A nanobody against an AsnC-family transcriptional regulator

Starting nanobody (VHH): QVQLVESGGGSVQAGGSLRLSCAASGSTSGIYSMGWYRQAPGKQRELVAAITSSGKTDYADFVKGRFTISRDNAKNTVYLQMNSLKPEDTAVYYCKAVTFTGGLEEEYRYYWGQGTQVTVSS

Target, an AsnC-family transcriptional regulator from Actinomycetes, possibly a single domain: MAEALGIAPSTCLERVRALRQRGILTGFHADVDLAAIGRGLQAMIAVRVRPPTRSVIEAFRDFVERMPEVVSVFVLTGPDDFLIHVAVRDTDHLHAVVLDKLTKRPELADVRTSIVFDHRRKRVVRPS

Computed backbone of the complex, before any changes:
């Protein structure tokens, strides 16, 4: 049988479910070639909001998370409140994201953008 | 580094018109866009209209063609022509400017005026 005598399909699902219930396996993700989907330009957008209260921070975070261009969002200590990783088609698209979406938010104090020339992500995580 | 002064607010009957002006001074060569926001008592500040240095405009849905934003680049001044005013338009209207600095790191900064009161009586 296809269970290879060692593992039935339903047993494999139970093991995956157990890891998720224990919080060890938090999800499944695929790596995406951003250039292949027409988003070959990456940028980091540093944002400072005013006032930096909990409610303003949470509302802005929720807004940014809904933006299709956003890959990830970091909420920071220090001079900036957010660092937003985006993937866009080109610099015109990047400027449109800032001007048409971010700039309309009344809480913004300043925005700084940097083009990403190289991004490497380490996939192997070892338990300690 | 950019100062904004609003004018043209006041009281008007429903159906009336007002024209707001916002003059920018200081380091104005970097101004990329200007616009108007409003805040009624107990509500959050919301976009009304914005215009870029190239003349591209954006309006909130509630405007419904009643308001028109325009820009005089030579004077660094934006105008908001408000027609067919309703009591719901009663708010403090704020001018906003966005500056852009290019270079190794691109930067957008946001400047606000002190606001001008618009009151529409029924």
């Amino acid at each position: 049988m296809a269970e290879a005598l060692g593992i039935a399909p339903s047993t494999c699902l139970e093991r995956v479910r157990a890891l998720r219930q224990r919080g060890i396996l938090t999800g499944f993700h695929a790596d995406v070639d951003l250039a292949a989907i027409g988003r070959g330009l990456q940028a980091m957008i540093a944002v400072r909001v005013r006032p930096p209260t909990r409610s303003v921070i949470e509302a802005f975070r929720d807004f940014v998370e809904r933006m299709p261009e956003v890959v990830s969002v970091f909420v920071l200590t220090g001079p900036d409140d957010f660092l937003i990783h985006v993937a866009v088609r080109d610099t015109d698209h990047l400027h449109a994201v800032v001007l048409d979406k971010l700039t309309k938010r009344p809480e913004l104090a300043d925005v700084r953008t940097s083009i990403v020339f190289d991004h490497r992500r380490k996939r192997v995580v070892r338990p300690s | 580094q950019v100062q904004l002064v609003e004018s043209g607010g006041g009281s008007v009957q429903a159906g009336g018109s007002l024209r707001l002006s916002c003059a920018a001074s200081g380091s104005t060569s970097g101004i990329y866009s200007m616009g108007w926001y409003r805040q009624a008592p107990g509500k959050q500040r919301e976009l009304v209209a914005a215009i870029t240095s190239s003349g591209k405009t954006d309006y909130a849905d509630f405007v419904k063609g009643r308001f028109t934003i325009s820009r005089d680049n030579a004077k660094n001044t934006v105008y908001l022509q408000m027609n067919s005013l309703k009591p719901e338009d009663t708010a403090v209207y704020y001018c906003k400017a966005v500056t852009f600095t290019g270079g190794l790191e691109e930067e957008y900064r946001y400047y606000w005026g002190q606001g001008t009161q618009v009151t529409v009586s029924s």

The starting design sits mainly on its CDR3 loop, whose residues E106, Y108 and Y110 pair through backbone hydrogen bonds with T113, V111 and A109 of a target strand. Binder Y108, along with Y32 of CDR1, also reaches a target helix running from H95 to D100. The target loop between helix and strand, including T103, K104 and P106, rests against the nanobody's framework residues Y37, R45, L47 and W112, while D58 of CDR2 forms a salt bridge with target K104.

None of these binders has been made or assayed, and all structures and binding effects are computed. Numbering is sequential along each chain and follows no antibody scheme. Every edit is to the binder, and each step is compared with the baseline, the best design up to that point.

Step 1. Predicted binding strength for the S33->A/E107->R variant is higher than for the starting design. In CDR3, E107 places a negative charge beside target D110. Arginine turns that pairing into a salt bridge and still lies against target R112. Position 33, in CDR1, makes no lasting contact as either serine or alanine. The charge reversal offers a plausible explanation, although the edits are not tested separately. Both enter the baseline.

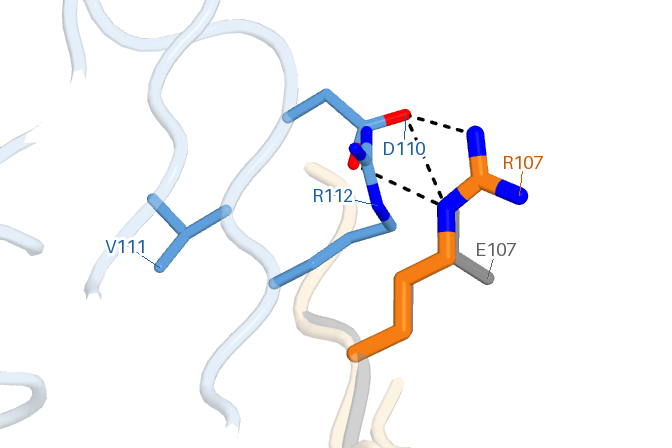
The E107->R edit beside target D110, V111 and R112, with the old side chain in gray, the new one in orange and target residues in blue. Throughout, dashed lines are the polar contacts of just the one model drawn; only those that persist from model to model count as bonds in the text.

Step 2. The E105->Q/Y108->P variant is built from the baseline and is predicted to be by far the weaker binder. It has no reliable modelled placement, so its contacts are unknown. In the baseline, binder E105 forms a salt bridge with target R112, and Y108 covers target V98, L99 and V111 while pairing with the V111 backbone. Glutamine removes the charge, and proline lacks both the aromatic ring and the backbone NH used in strand pairing. Either change could contribute, and neither is kept.

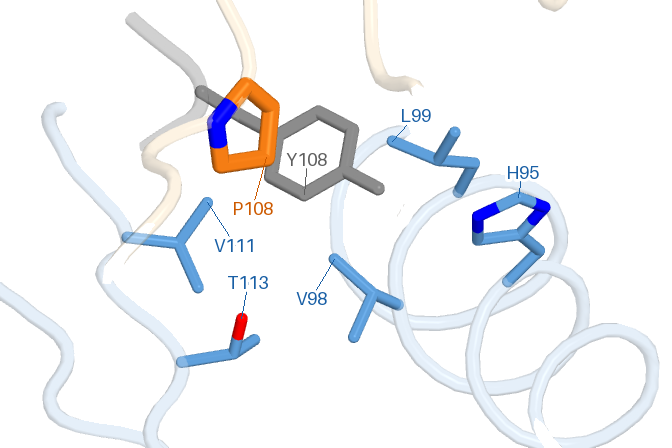
The Y108->P edit, shown with target H95, V98, L99, V111 and T113.

Step 3. Y110->M is likely an improvement in predicted binding. Methionine gives up the tyrosine's hydrogen bond to target T103 and its contact with V111, but still fits against T103, L108, A109 and D110 and keeps the backbone bond to A109. Elsewhere, binder D58 settles against target K104, K96 bonds to the target R105 backbone, and F100 meets target H95. Binder E106 loses its packing with H95, and R109 loses a salt bridge with D110. A slimmer, flexible side chain may let the surrounding interface seat better. M110 joins the baseline.

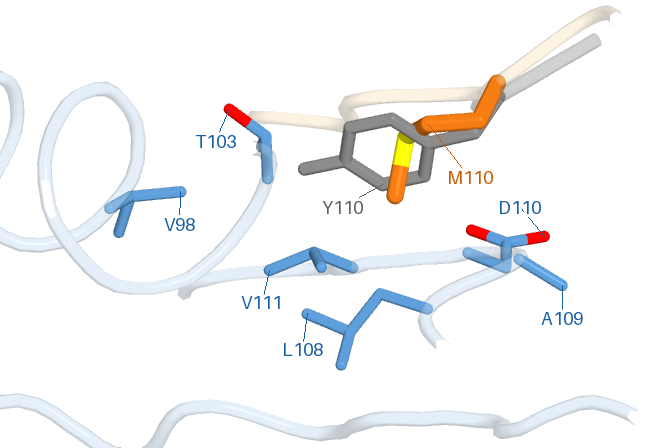
The Y110->M edit among target V98, T103, L108, A109, D110 and V111.

Step 4. Modelled binding for R107->M/Y108->F seems weaker than for the baseline. Methionine stays against target R112 but cannot form the salt bridge with D110. Phenylalanine keeps the nonpolar contacts and backbone pairing and adds target L99, but lacks the hydrogen bond that Y108 makes to target H95 in this baseline. Binder R109 picks up a bridge to D110, while D58 and F100 lose their recently gained packing. Each edit removes a polar interaction, so the cost cannot be assigned to either, and both are dropped.

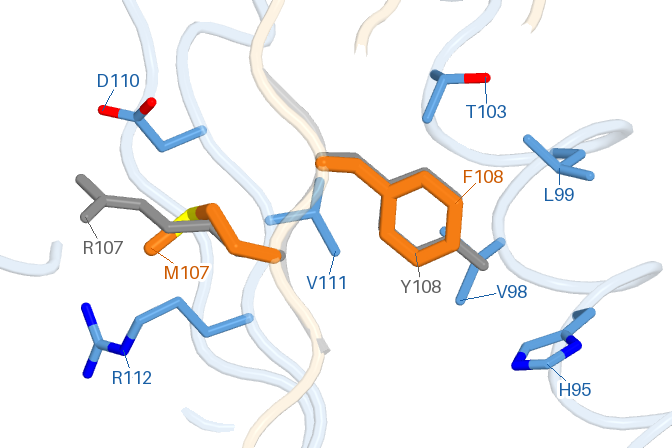
The Y108->F and R107->M edits, with target H95, V98, L99, T103, D110, V111 and R112.

Step 5. The R107->L variant, derived from the same baseline, is computed to be the weaker binder. Leucine retains contact with target R112 and removes the positive charge next to it, but loses the salt bridge with target D110. Binder R109 again bridges to D110, apparently without making up the difference. This single edit suggests that pairing with D110 from position 107 is worth more than avoiding repulsion from R112. The arginine stays.

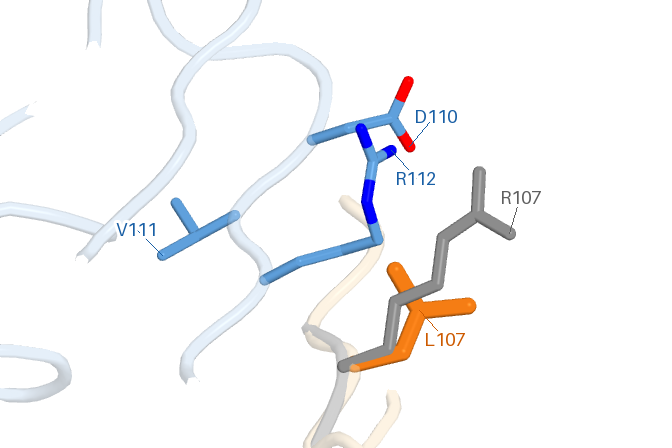
The R107->L edit next to target D110, V111 and R112.

Step 6. E105->W is a likely setback for predicted binding. The glutamate lies along target R112 and pairs with its charge, whereas tryptophan does neither and only grazes target T113. A large ring appears to be a poor substitute for an acid at this end of the strand, and E105 is retained.

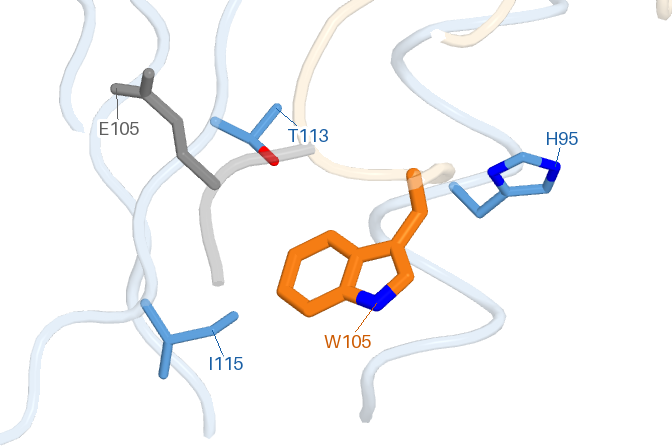
The E105->W edit near target H95, T113 and I115, with the old binder laid onto the new pose.

Step 7. Predicted binding strength for Y32->R/Y108->K is far lower than for the baseline, and the modelled complex is too uncertain to assign contacts. In the baseline, binder Y32 rests on target L99, and Y108 lies over target V98, T103 and V111 with a hydrogen bond to H95. The edits put two positive charges against this largely nonpolar patch, where shedding their water would probably be costly. Their separate effects are unknown, and both are discarded.

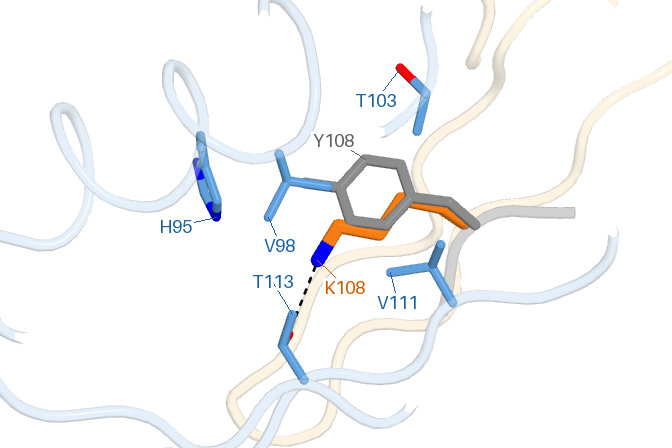
The Y108->K edit, shown with target H95, V98, T103, V111 and T113.

Step 8. The R109->K variant is predicted to bind about as strongly as the baseline. Arginine and lysine at this CDR3 position both make only glancing contact with target A109 and D110. The exchange preserves the charge of a side chain that has little role in the baseline interface, which fits the result. The baseline keeps R109.

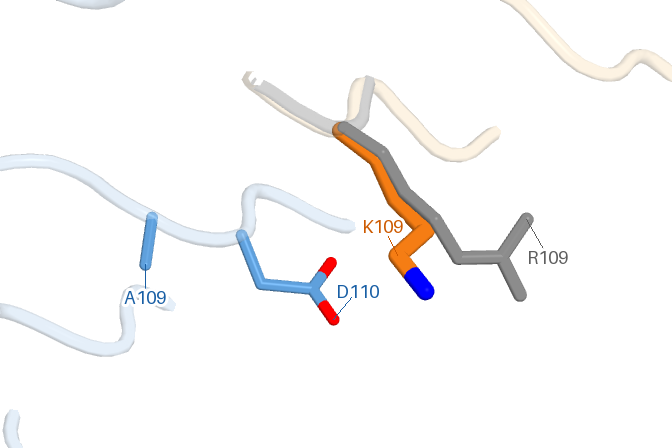
The R109->K edit beside target A109 and D110.

Step 9. R107->I/R109->K likely sets predicted binding back. Isoleucine touches target R112 but loses the D110 salt bridge, and K109 remains at the margin. Binder E105 also gives up its packing against R112 and gains a hydrogen bond to target S114. Because R109->K alone makes little difference, the loss of R107 is the more probable cause. Neither edit is carried forward.

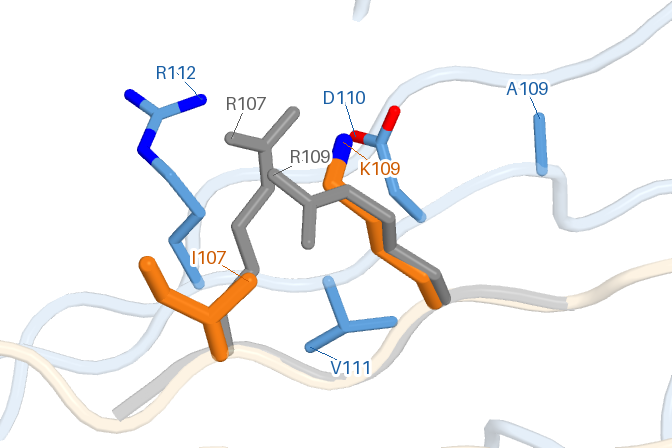
The R107->I and R109->K edits along target A109, D110, V111 and R112.

Step 10. Computed binding for E105->R/M110->G is much weaker than for the baseline. Arginine at 105 has the same charge as target R112 and forms a hydrogen bond with S114 in place of the salt bridge. Glycine preserves the backbone bond to target A109 but has no side chain to lay against T103, L108, A109 and D110. Binder R109 gains a bridge to D110. The lost charge pair and the lost packing may both matter, and the baseline stands.

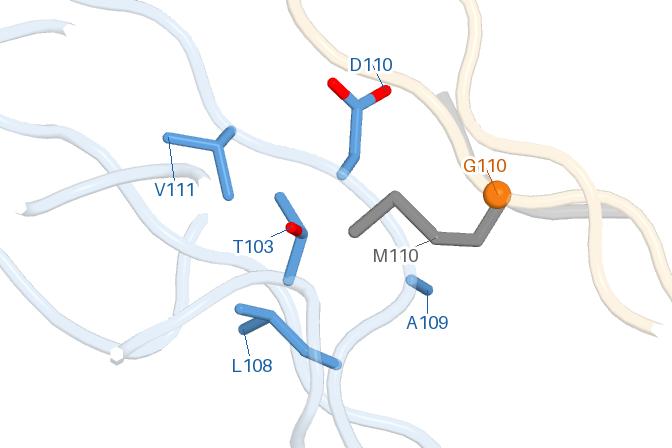
The M110->G edit, with target T103, L108, A109, D110 and V111.

Step 11. The M110->I variant is built from the baseline and is expected to be the weaker binder. Isoleucine still meets target T103, L108 and A109, but loses contact with D110 and the backbone bond to A109. Binder Y108 also loses its contact with T103. The two side chains are similar in size and both nonpolar, so shape is the likely issue: isoleucine branches close to the backbone and reaches less far. Methionine is kept.

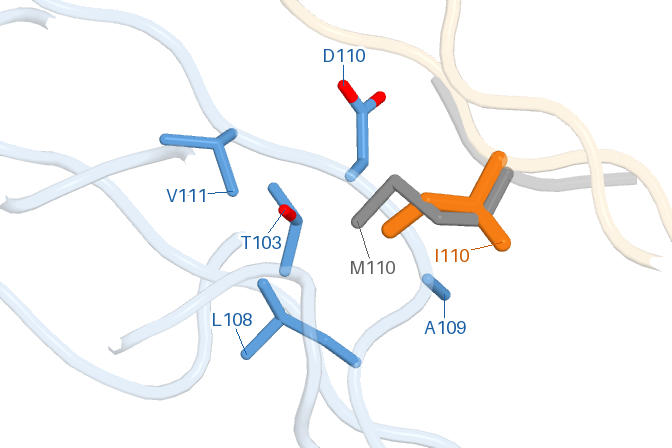
The M110->I edit against target T103, L108, A109, D110 and V111.

Step 12. D58->V/E106->Q is likely a large setback in predicted binding. Valine loses the aspartate's salt bridge and close packing with target K104 and only brushes that lysine. Glutamine at 106 keeps the backbone pairing with target T113 and adds another hydrogen bond to it. The broken salt bridge is the visible loss, but both edits remove a negative charge and neither is tested alone. Both are dropped.

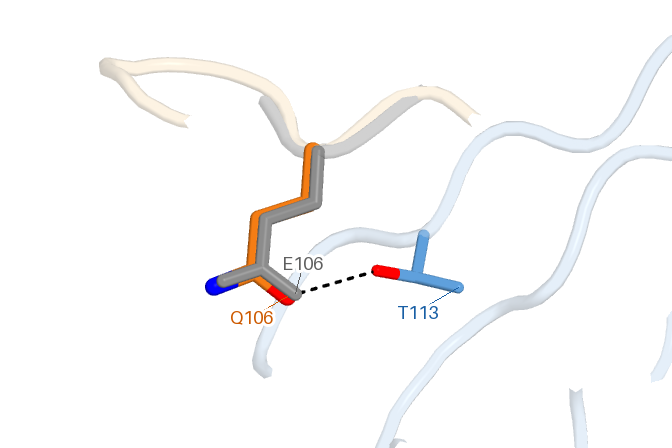
The E106->Q edit next to target T113.

Step 13. Predicted binding strength for Y32->A/Y108->W is higher than for the baseline. Alanine at 32 nearly loses touch with target L99, while tryptophan at 108 spreads over target H95, V98, L99 and V111 and keeps the backbone pairing with V111. The tyrosine's hydrogen bond to H95 and contact with T103 disappear, as does the backbone bond from binder M110 to target A109. Binder E106 gains packing with H95 and a hydrogen bond to T113. The larger ring may take over the part of L99 that Y32 vacates, though the two edits cannot be judged separately. Both enter the baseline.

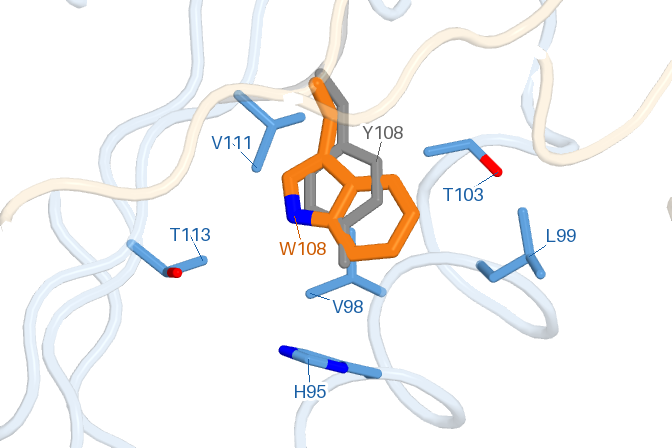
The Y108->W edit among target H95, V98, L99, T103, V111 and T113.

Step 14. The R107->Y/W108->Y variant, made from this new baseline, is modelled as the weaker binder. Tyrosine at 107 lies against target D110 and R112 but forms no salt bridge. Tyrosine at 108 regains the hydrogen bond to target H95 and the contact with T103, yet leaves L99, now with only alanine at binder position 32. Binder E106 also loses its contacts with H95. The result agrees with the other replacements of R107, so it does not measure the tryptophan's own contribution. Neither edit is kept.

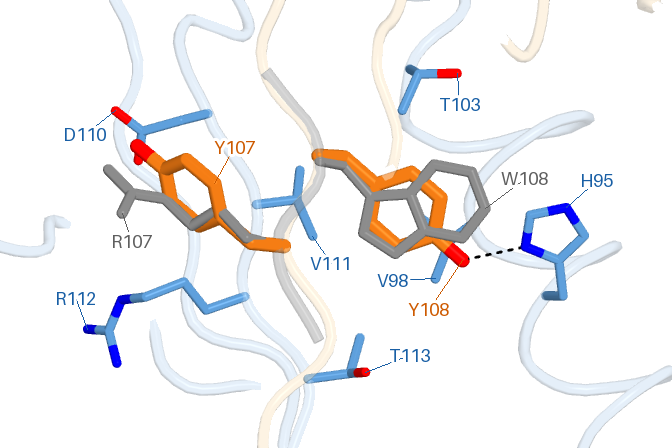
The W108->Y and R107->Y edits, with target H95, V98, T103, D110, V111, R112 and T113.

Step 15. K56->D/K96->E is likely a setback for computed binding. In CDR2, K56 forms a salt bridge with target D100, while aspartate makes no lasting contact. At the base of CDR3, K96 donates hydrogen bonds to the backbone of target T103 and R105. Glutamate cannot donate to those carbonyls and only skims T103 and K104. Binder Y37 and D58 lose packing with target P106 and K104, respectively, while W108 gains contact with T103 and R109 bridges to D110. Either charge reversal could explain the loss, and both lysines stay.

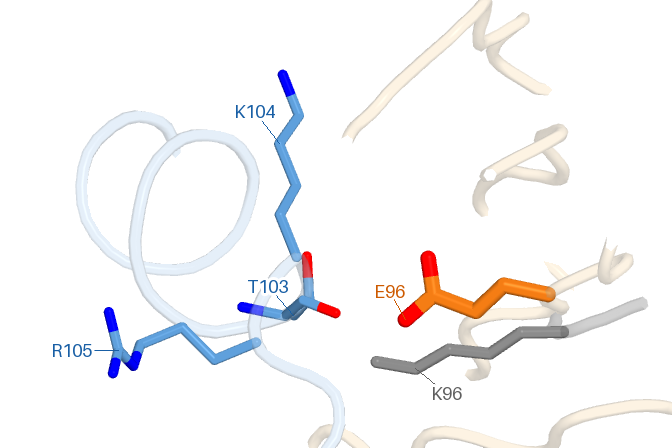
The K96->E edit beside target T103, K104 and R105.

The best design overall comes from step 13 and carries Y32->A/S33->A/E107->R/Y108->W/Y110->M. It is predicted to bind far more strongly than the starting design, and its interface is modelled with confidence.

Final sequence: QVQLVESGGGSVQAGGSLRLSCAASGSTSGIAAMGWYRQAPGKQRELVAAITSSGKTDYADFVKGRFTISRDNAKNTVYLQMNSLKPEDTAVYYCKAVTFTGGLEERWRMYWGQGTQVTVSS

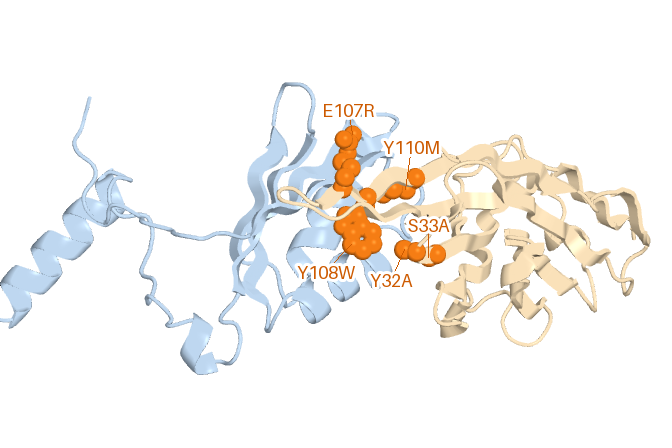
The whole final complex, with the target in pale blue, the binder in pale orange and side chains that differ from the start as orange spheres.

Against this target, the predictions favor a CDR3 that pairs with the exposed strand and matches its charges: glutamate at binder 105 for target R112, and arginine at binder 107 for target D110. They favor a large aromatic residue at binder 108 over target H95, V98, L99 and V111, with tryptophan accompanied by alanine at 32 in the best design. At binder 110, flexible, unbranched methionine is preferred to tyrosine or isoleucine against target T103, L108 and A109. Binder 109 accepts either arginine or lysine.

Around this core, the predictions favor keeping binder D58 for target K104, K56 for target D100, K96 for the target loop backbone, and E106 beside target H95 and T113, although these are tested only in pairs. The framework contacts with target K104 and P106 persist in the final design but are never edited. Changes to avoid are an uncharged or acidic residue at binder 107 and loss of the acid at 105. Proline or lysine at 108 and glycine at 110 also warrant caution, as each appears only in a double edit with much weaker predicted binding.